Client: What surface does my nanobody cover on this Fe2+/Zn2+ uptake regulation protein from Lachnospiraceae?
Target: MCSNEVVIEKLRSHGLRITNQRRILIDIILEHDCASCKEIYYLASKKDPSIGIATVYRMMRTLEEYGIITRNSMYQVEL
Starting nanobody: QVQLVETGGGLVQAGGSLRLSCAASGRTSLIEMIAWFRQAPGTEREFVALITDEGMTFYADSVKGRFVISRDNDKNMAYLQMNSLKSEDTAIYYCGAYDRRDDTVGNVLETVKYWGQGTQVTVSS

Structure prediction before any mutation:
Amino acid sequence: MCSNEVVIEKLRSHGLRITNQRRILIDIILEHDCASCKEIYYLASKKDPSIGIATVYRMMRTLEEYGIITRNSMYQVEL
Amino acid sequence: QVQLVETGGGLVQAGGSLRLSCAASGRTSLIEMIAWFRQAPGTEREFVALITDEGMTFYADSVKGRFVISRDNDKNMAYLQMNSLKSEDTAIYYCGAYDRRDDTVGNVLETVKYWGQGTQVTVSS
């Protein structure tokens, strides 16, 4: 499955630079369907402690804006 | 641009309470998240609490259960209710705001876009 690569390419097509922190977040978000923002932050901070809450919230809002995930009570991956 | 002004600081006895206010003005539609930080002499500025535009809140472990962050988007205000204050809460408290169009990544401190000038909180024993 190439969902991570599809997501990355979609983000690049909108002009978003794919940093290492963003790649970590994308991988975690796509792996953990229906995870909350707090759960994503917990998992991301274990891989890179310099990833802040604001960075996580921003990435999830960006993915939602581009239709990659949807929010119900928790985020769900659409790809 | 966005301007932030903190008020409500002062001297309070240990065990007491204070409520800080952060008034935002200017292009306030740019504000995605608001956070409180604090800095004691000889230390680095540290995260206290954060609230998103959807009302989700995050707290530093040192203040959980004692401090409550809130915001009123209609008035462009954020508040920090500080209860059960301790001497180690003595610091200058800063309001920070995050720009919804900002493309930076990093920790919670380095990604702040707009800062207030700070308000002193002093907790006496």

Consultant: A mostly helical, positively charged face. The target's R22, K38, R58 and R61 surround a patch formed by I53, A54, T55 and Y57, beside a loop carrying S50 and G52. Numbering runs sequentially along each chain, without an antibody scheme. All structures and binding outcomes here are computed estimates, and none has been measured. Each variant is compared with the template, meaning the best design so far.

Client: Tell me if N107R compromises binding.

Consultant: It doesn't; it is predicted to strengthen it, and this becomes the template. The CDR3 residue keeps its backbone hydrogen bond to target S50, and arginine adds packing against that serine, plausibly through its longer side chain. Elsewhere, binder F58 gains contact with target C37, while binder V105 leaves target T19.

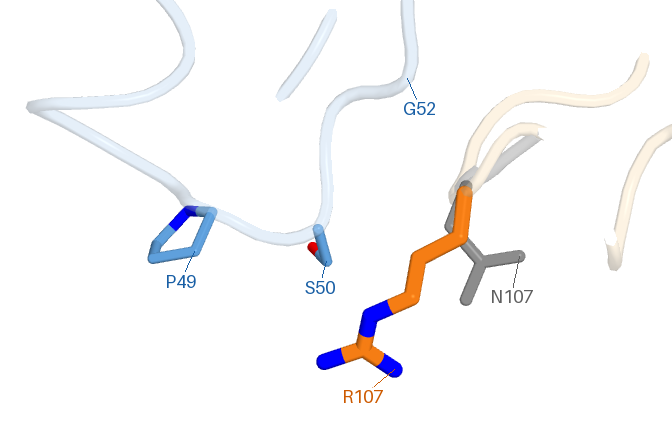
N107R beside target P49, S50 and G52, with the old side chain gray, the new one orange and target residues blue. The close-ups each come from a single predicted structure, whose polar contacts are dashed; some don't hold up in repeat predictions, and the text doesn't count them.

Client: Say what E32D/E54D/T104S/R107N does to the interaction.

Consultant: It loosens it in the prediction. In CDR1, the shorter D32 keeps the salt bridge to target R58 but no longer lies against target Y57. In CDR2, D54 gives up target R61 while reaching Y57 and Y75, and binder D103 loses its salt bridge to target R22. The group also undoes N107R, which may explain part of the drop.

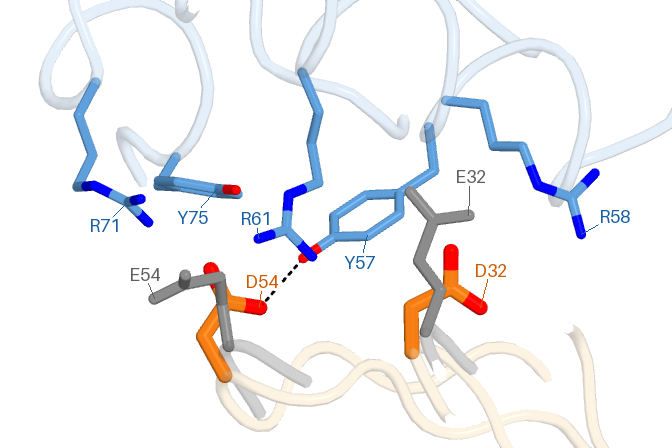
E54D and E32D with target Y57, R58, R61, R71 and Y75.

Client: Does M56R weaken or strengthen binding?

Consultant: It weakens predicted binding. This CDR2 methionine rests against target Y57 in the template. Arginine gives that up and brings a positive charge close to target R71, so lost packing and repulsion are both likely costs.

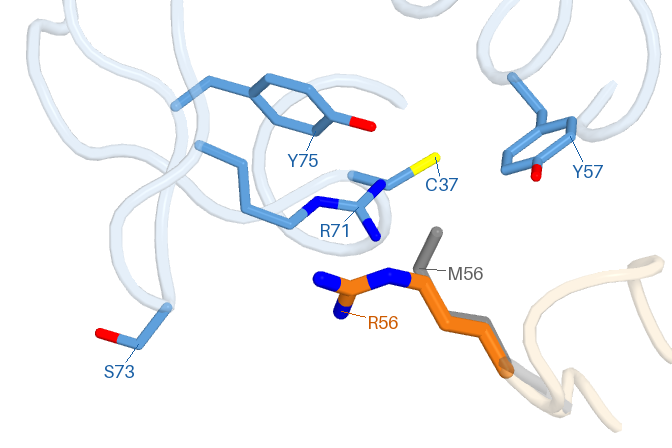
M56R with target C37, Y57, R71, S73 and Y75.

Client: F58V/Y98F/G106K/T111H: good idea or bad idea for binding?

Consultant: Bad idea, by the prediction: binding drops sharply, and no reliable bound arrangement emerges. In the template, binder F58 covers target C37, K38 and I53, while binder G106 hydrogen-bonds through its backbone to target Q21, G52 and T55. Valine may cover too little and lysine may crowd that close approach, but neither is tested alone.

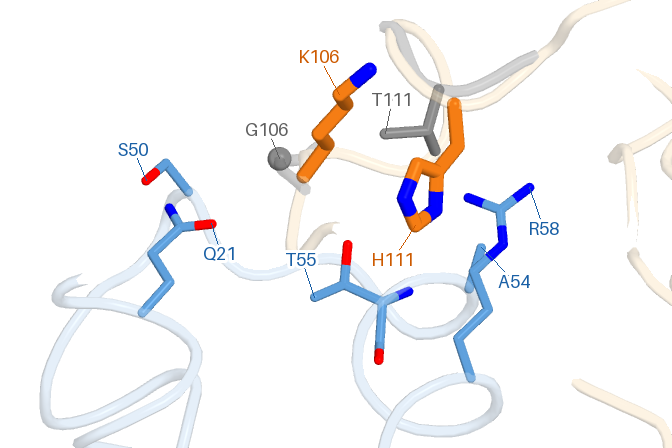
G106K and T111H laid onto the template's pose, with target Q21, S50, A54, T55 and R58.

Client: Does L50K/D99L/R107Q/V108M lose or gain affinity against the template?

Consultant: It loses a great deal of predicted affinity, and its placement is uncertain. The group removes the helpful binder R107 and replaces binder D99, whose backbone bonds to target R58. Binder L50 and V108 make little or no contact in the template, so any part they play is unclear.

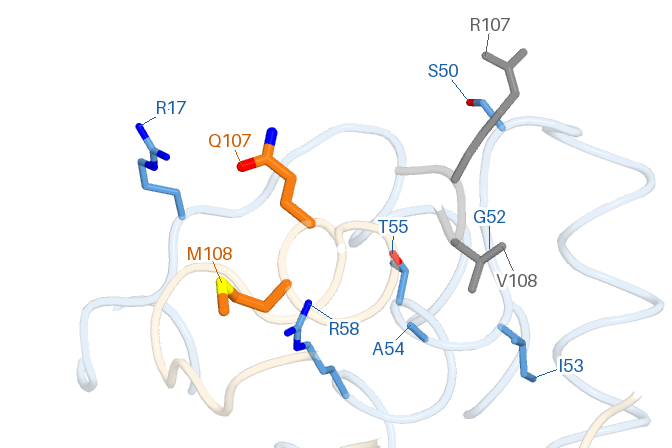
V108M and R107Q laid onto the template's pose, near target R17, S50, G52, I53, A54 and R58.

Client: Tell me if M56E/F58L/D102T/R107K compromises binding.

Consultant: Yes, predicted binding is badly compromised, with no trustworthy docking. Binder M56 and F58 normally lay nonpolar surface against target Y57, C37, K38 and I53. A charged glutamate and a smaller leucine may serve that patch poorly, though the CDR3 replacements could contribute.

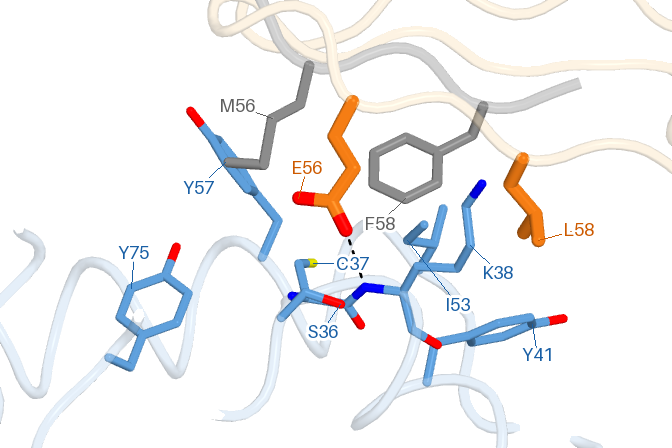
M56E and F58L with target C37, K38, Y41, I53 and Y57.

Client: What does L50S/F58M/D103G/G106Q do to the interaction?

Consultant: It loosens it greatly in the prediction, leaving no dependable complex to inspect. The binder gives up the aromatic ring at 58, the D103 charge that pairs with target R22, and the glycine that nestles against target Q21 and T55. Any of these could matter.

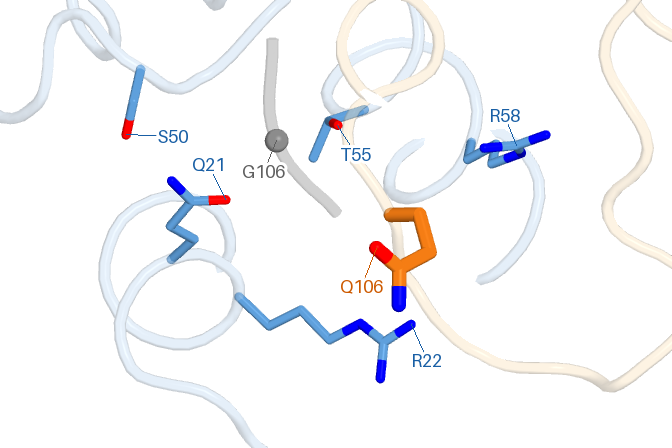
G106Q laid onto the template's pose, with target Q21, R22, S50, T55 and R58.

Client: Does T52I weaken or strengthen binding?

Consultant: It weakens it in the model. Isoleucine touches target Y57 just as threonine does, but its CDR2 neighbors suffer. Binder D53 loses its hydrogen bond to target Y57 and its salt bridge to R61, and binder E54 parts from target R71. The extra bulk or missing hydroxyl probably shifts the loop.

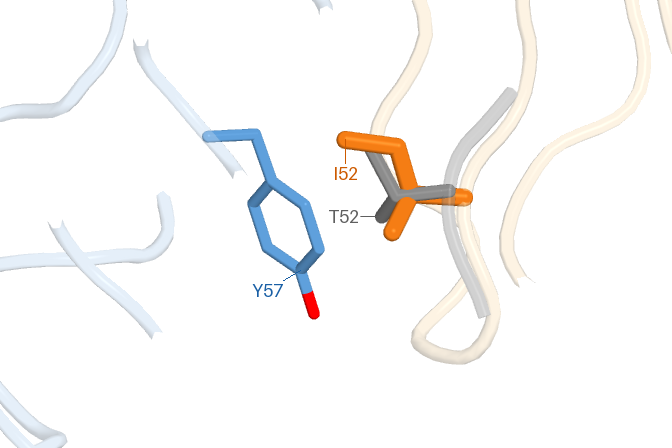
T52I beside target Y57.

Client: Is Y98W/G106K/R107Y/T111N a good or bad idea for binding?

Consultant: A bad one, as computed: binding falls steeply and the nanobody finds no convincing position. Binder Y98 sits against target A54 and R58, while G106 and R107 pair with the backbone of the target's loop. Bulkier residues may not fit here. G106K recurs from an earlier losing group, which is suggestive without isolating it.

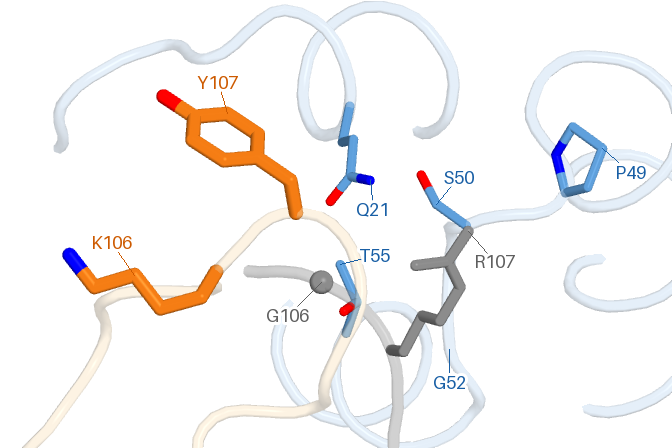
G106K and R107Y with target Q21, P49, S50, G52 and T55.

Client: Does L50V/E54K/Y98S/D103N lose or gain affinity?

Consultant: It loses heavily in predicted affinity, and the docking is unresolved. Binder E54 pairs with target R61 and R71, and binder D103 with target R22. Reversing one charge and neutralizing the other probably suits this basic surface poorly, and Y98S also removes a packing ring.

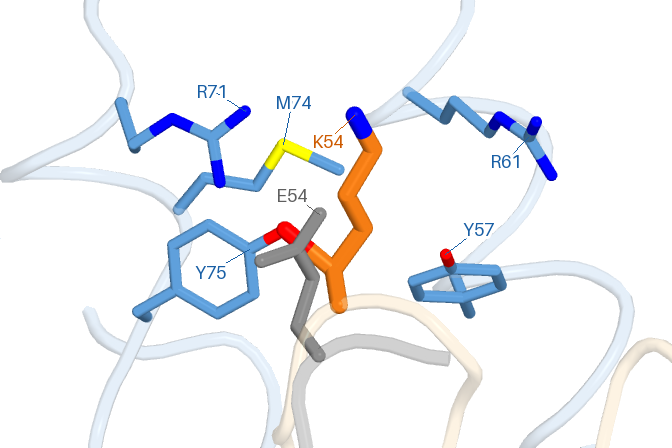
E54K with target Y57, R61, R71, M74 and Y75.

Client: Tell me whether E32V/T52V/V108M/T111E compromises binding.

Consultant: Yes, severely in the prediction, with no credible bound structure. Binder E32 and T52 both touch target Y57, and E32 also pairs with target R58, which valine cannot do. Binder positions 108 and 111 only graze the target in the template. The contacts don't single out a cause.

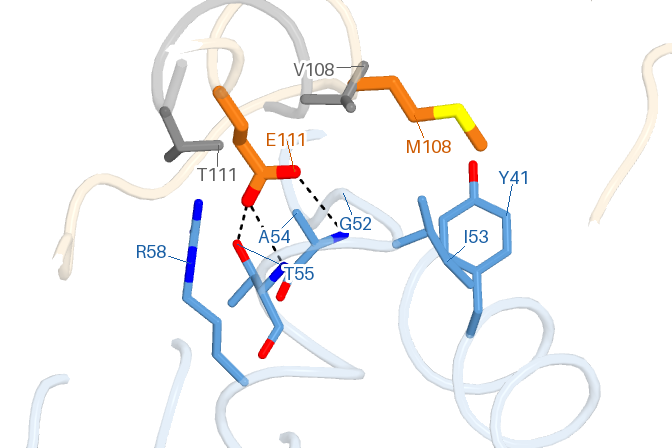
T111E and V108M with target Y41, G52, I53, A54, T55 and R58.

Client: Say what F58Y/R100K/V105D/V108D does to the interaction.

Consultant: It tightens the modelled interaction, and all these replacements enter the template. Binder D105 gains a hydrogen bond to target T19. Binder D108, where valine hardly made contact, now bonds to the backbone of target I53 and A54. Aspartate often suits the exposed backbone amides at the start of a helix, which may apply here. Binder Y58 keeps a ring on target K38 and I53, and K100 lacks the old arginine's close approach to target R61. The credit belongs to the group.

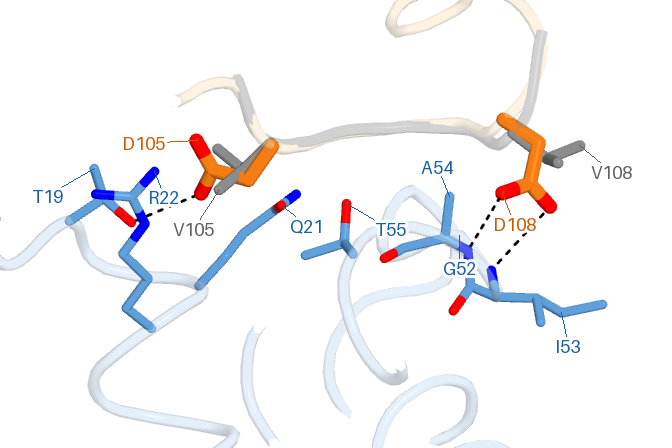
V105D and V108D with target T19, Q21, R22, G52, I53, A54 and T55.

Client: Does L50N weaken or strengthen binding?

Consultant: It weakens predicted binding drastically, leaving no reliable placement. This CDR2 leucine only brushes target I53, so direct contacts don't explain the loss. It may support the surrounding binder side chains in a way polar asparagine cannot.

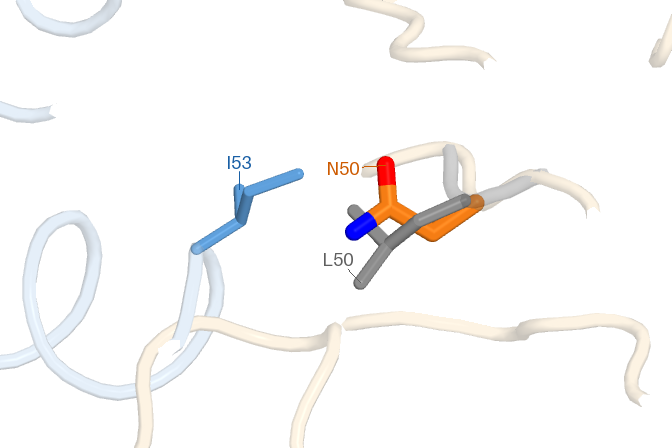
L50N laid onto the template's pose, beside target I53.

Client: E32L/E54D/D105Y/G106N: good or bad for binding?

Consultant: Bad; predicted binding drops. Binder Y105 packs against target Q21, R22 and T55 but forfeits the hydrogen bond to T19. Binder N106 keeps only the target T55 bond of those glycine made, and binder R107 loses its backbone bond to target S50. Meanwhile, binder L32 trades salt bridges for packing, and D54 keeps its pairing with target R71. The disturbed CDR3 backbone looks the likeliest cost.

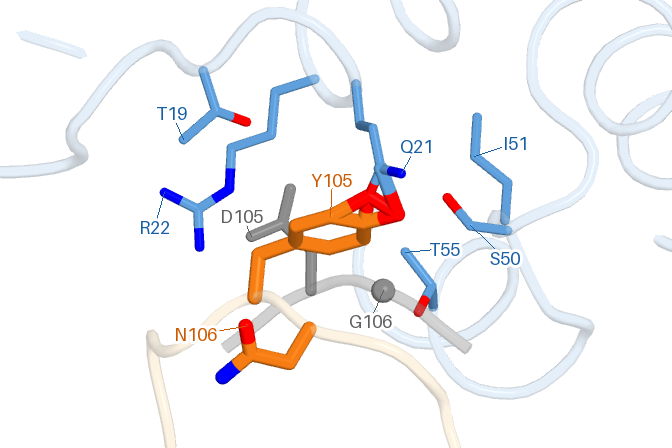
D105Y and G106N with target T19, Q21, R22, S50, I51 and T55.

Client: Does E32L/E54N/D102Q/T111G lose or gain affinity against the template?

Consultant: It gains predicted affinity and becomes the template. Binder L32 lies against target Y57, R58 and R61, and binder N54 leaves target R71 to rest on Y57. Salt bridges disappear, but arginine's long hydrocarbon stem offers a packing surface too. Binder Q102 adds packing and a backbone hydrogen bond at target R58, while G111 makes no lasting contact. E32L also appears in the preceding loser, so its individual worth stays open.

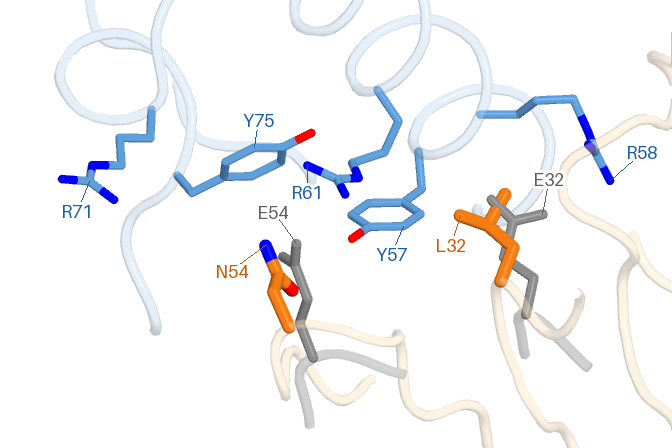
E32L and E54N with target Y57, R58, R61, R71 and Y75.

Client: Tell me if N54L/T57V/Y98N/D99E compromises binding.

Consultant: Yes, predicted binding suffers greatly. Binder L54 moves off target Y57 toward R61, R71 and Y75, and binder N98 largely loses tyrosine's contact with target A54. Binder V57 and E99 keep their backbone bonds, but binder Q102 and T104 lose theirs to target R58 and R22. Removing the ring at 98 may unsettle CDR3.

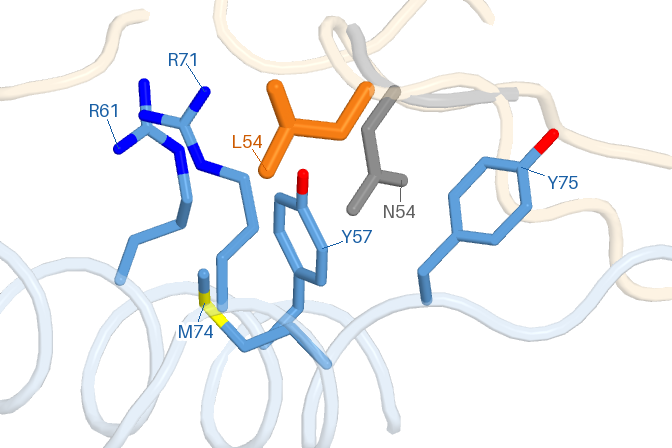
N54L with target Y57, R61, R71, M74 and Y75.

Client: What does T52V/T104S/R107N/G111N do to the interaction?

Consultant: It loosens it substantially in the prediction. Binder S104 loses threonine's backbone bond to target R22, and N107 again lacks arginine's packing on target S50. Binder V52 still touches target Y57, but neighboring N54 no longer does, echoing the disturbance with T52I. Binder N111 adds only glancing contact. Several small losses probably accumulate.

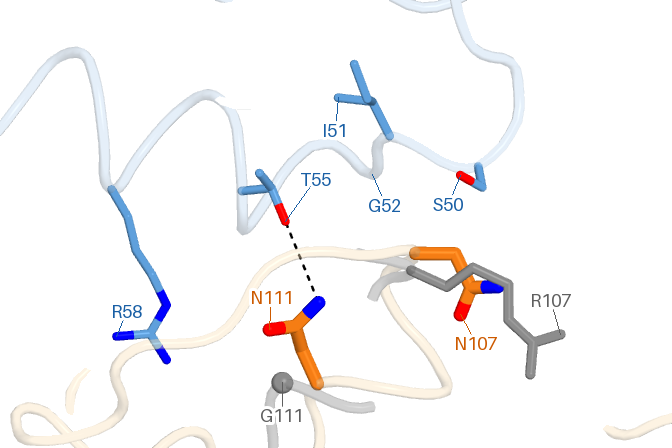
R107N and G111N with target S50, I51, G52, T55 and R58.

Client: Which design comes out best overall?

Consultant: The one carrying E32L/E54N/F58Y/R100K/D102Q/V105D/N107R/V108D/T111G. Its predicted binding is far better than the starting nanobody's, and its interface is modelled with confidence.
Final nanobody: QVQLVETGGGLVQAGGSLRLSCAASGRTSLILMIAWFRQAPGTEREFVALITDNGMTYYADSVKGRFVISRDNDKNMAYLQMNSLKSEDTAIYYCGAYDKRQDTDGRDLEGVKYWGQGTQVTVSS

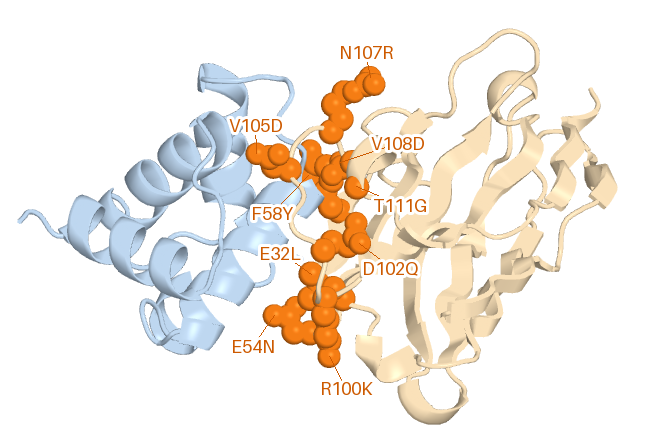
The final complex, with the target pale blue, the binder pale orange and side chains that differ from the start as orange spheres.

Client: So what does this target want from a binder?

Consultant: The predictions favor a CDR3 that fits closely against the target's loop and adjoining helices. That means glycine at binder 106 for the backbone approach, arginine at 107 against target S50, and aspartates at 103, 105 and 108 facing target R22, T19 and the I53 and A54 backbone.

They also favor packing around target Y57, R58 and I53, with binder L32, M33, T52, M56 and Q102, aromatic rings at 58 and 98, and leucine retained at 50. Binder D53 supplies a salt bridge to target R61, though not every target arginine needs an acidic partner.

On the binder, avoid arginine at 56, isoleucine at 52 and asparagine at 50, each of which lowers predicted binding alone. Side chains at 106, lysine at 54 and loss of either aromatic ring also look unfavorable, but that evidence comes only from combined replacements.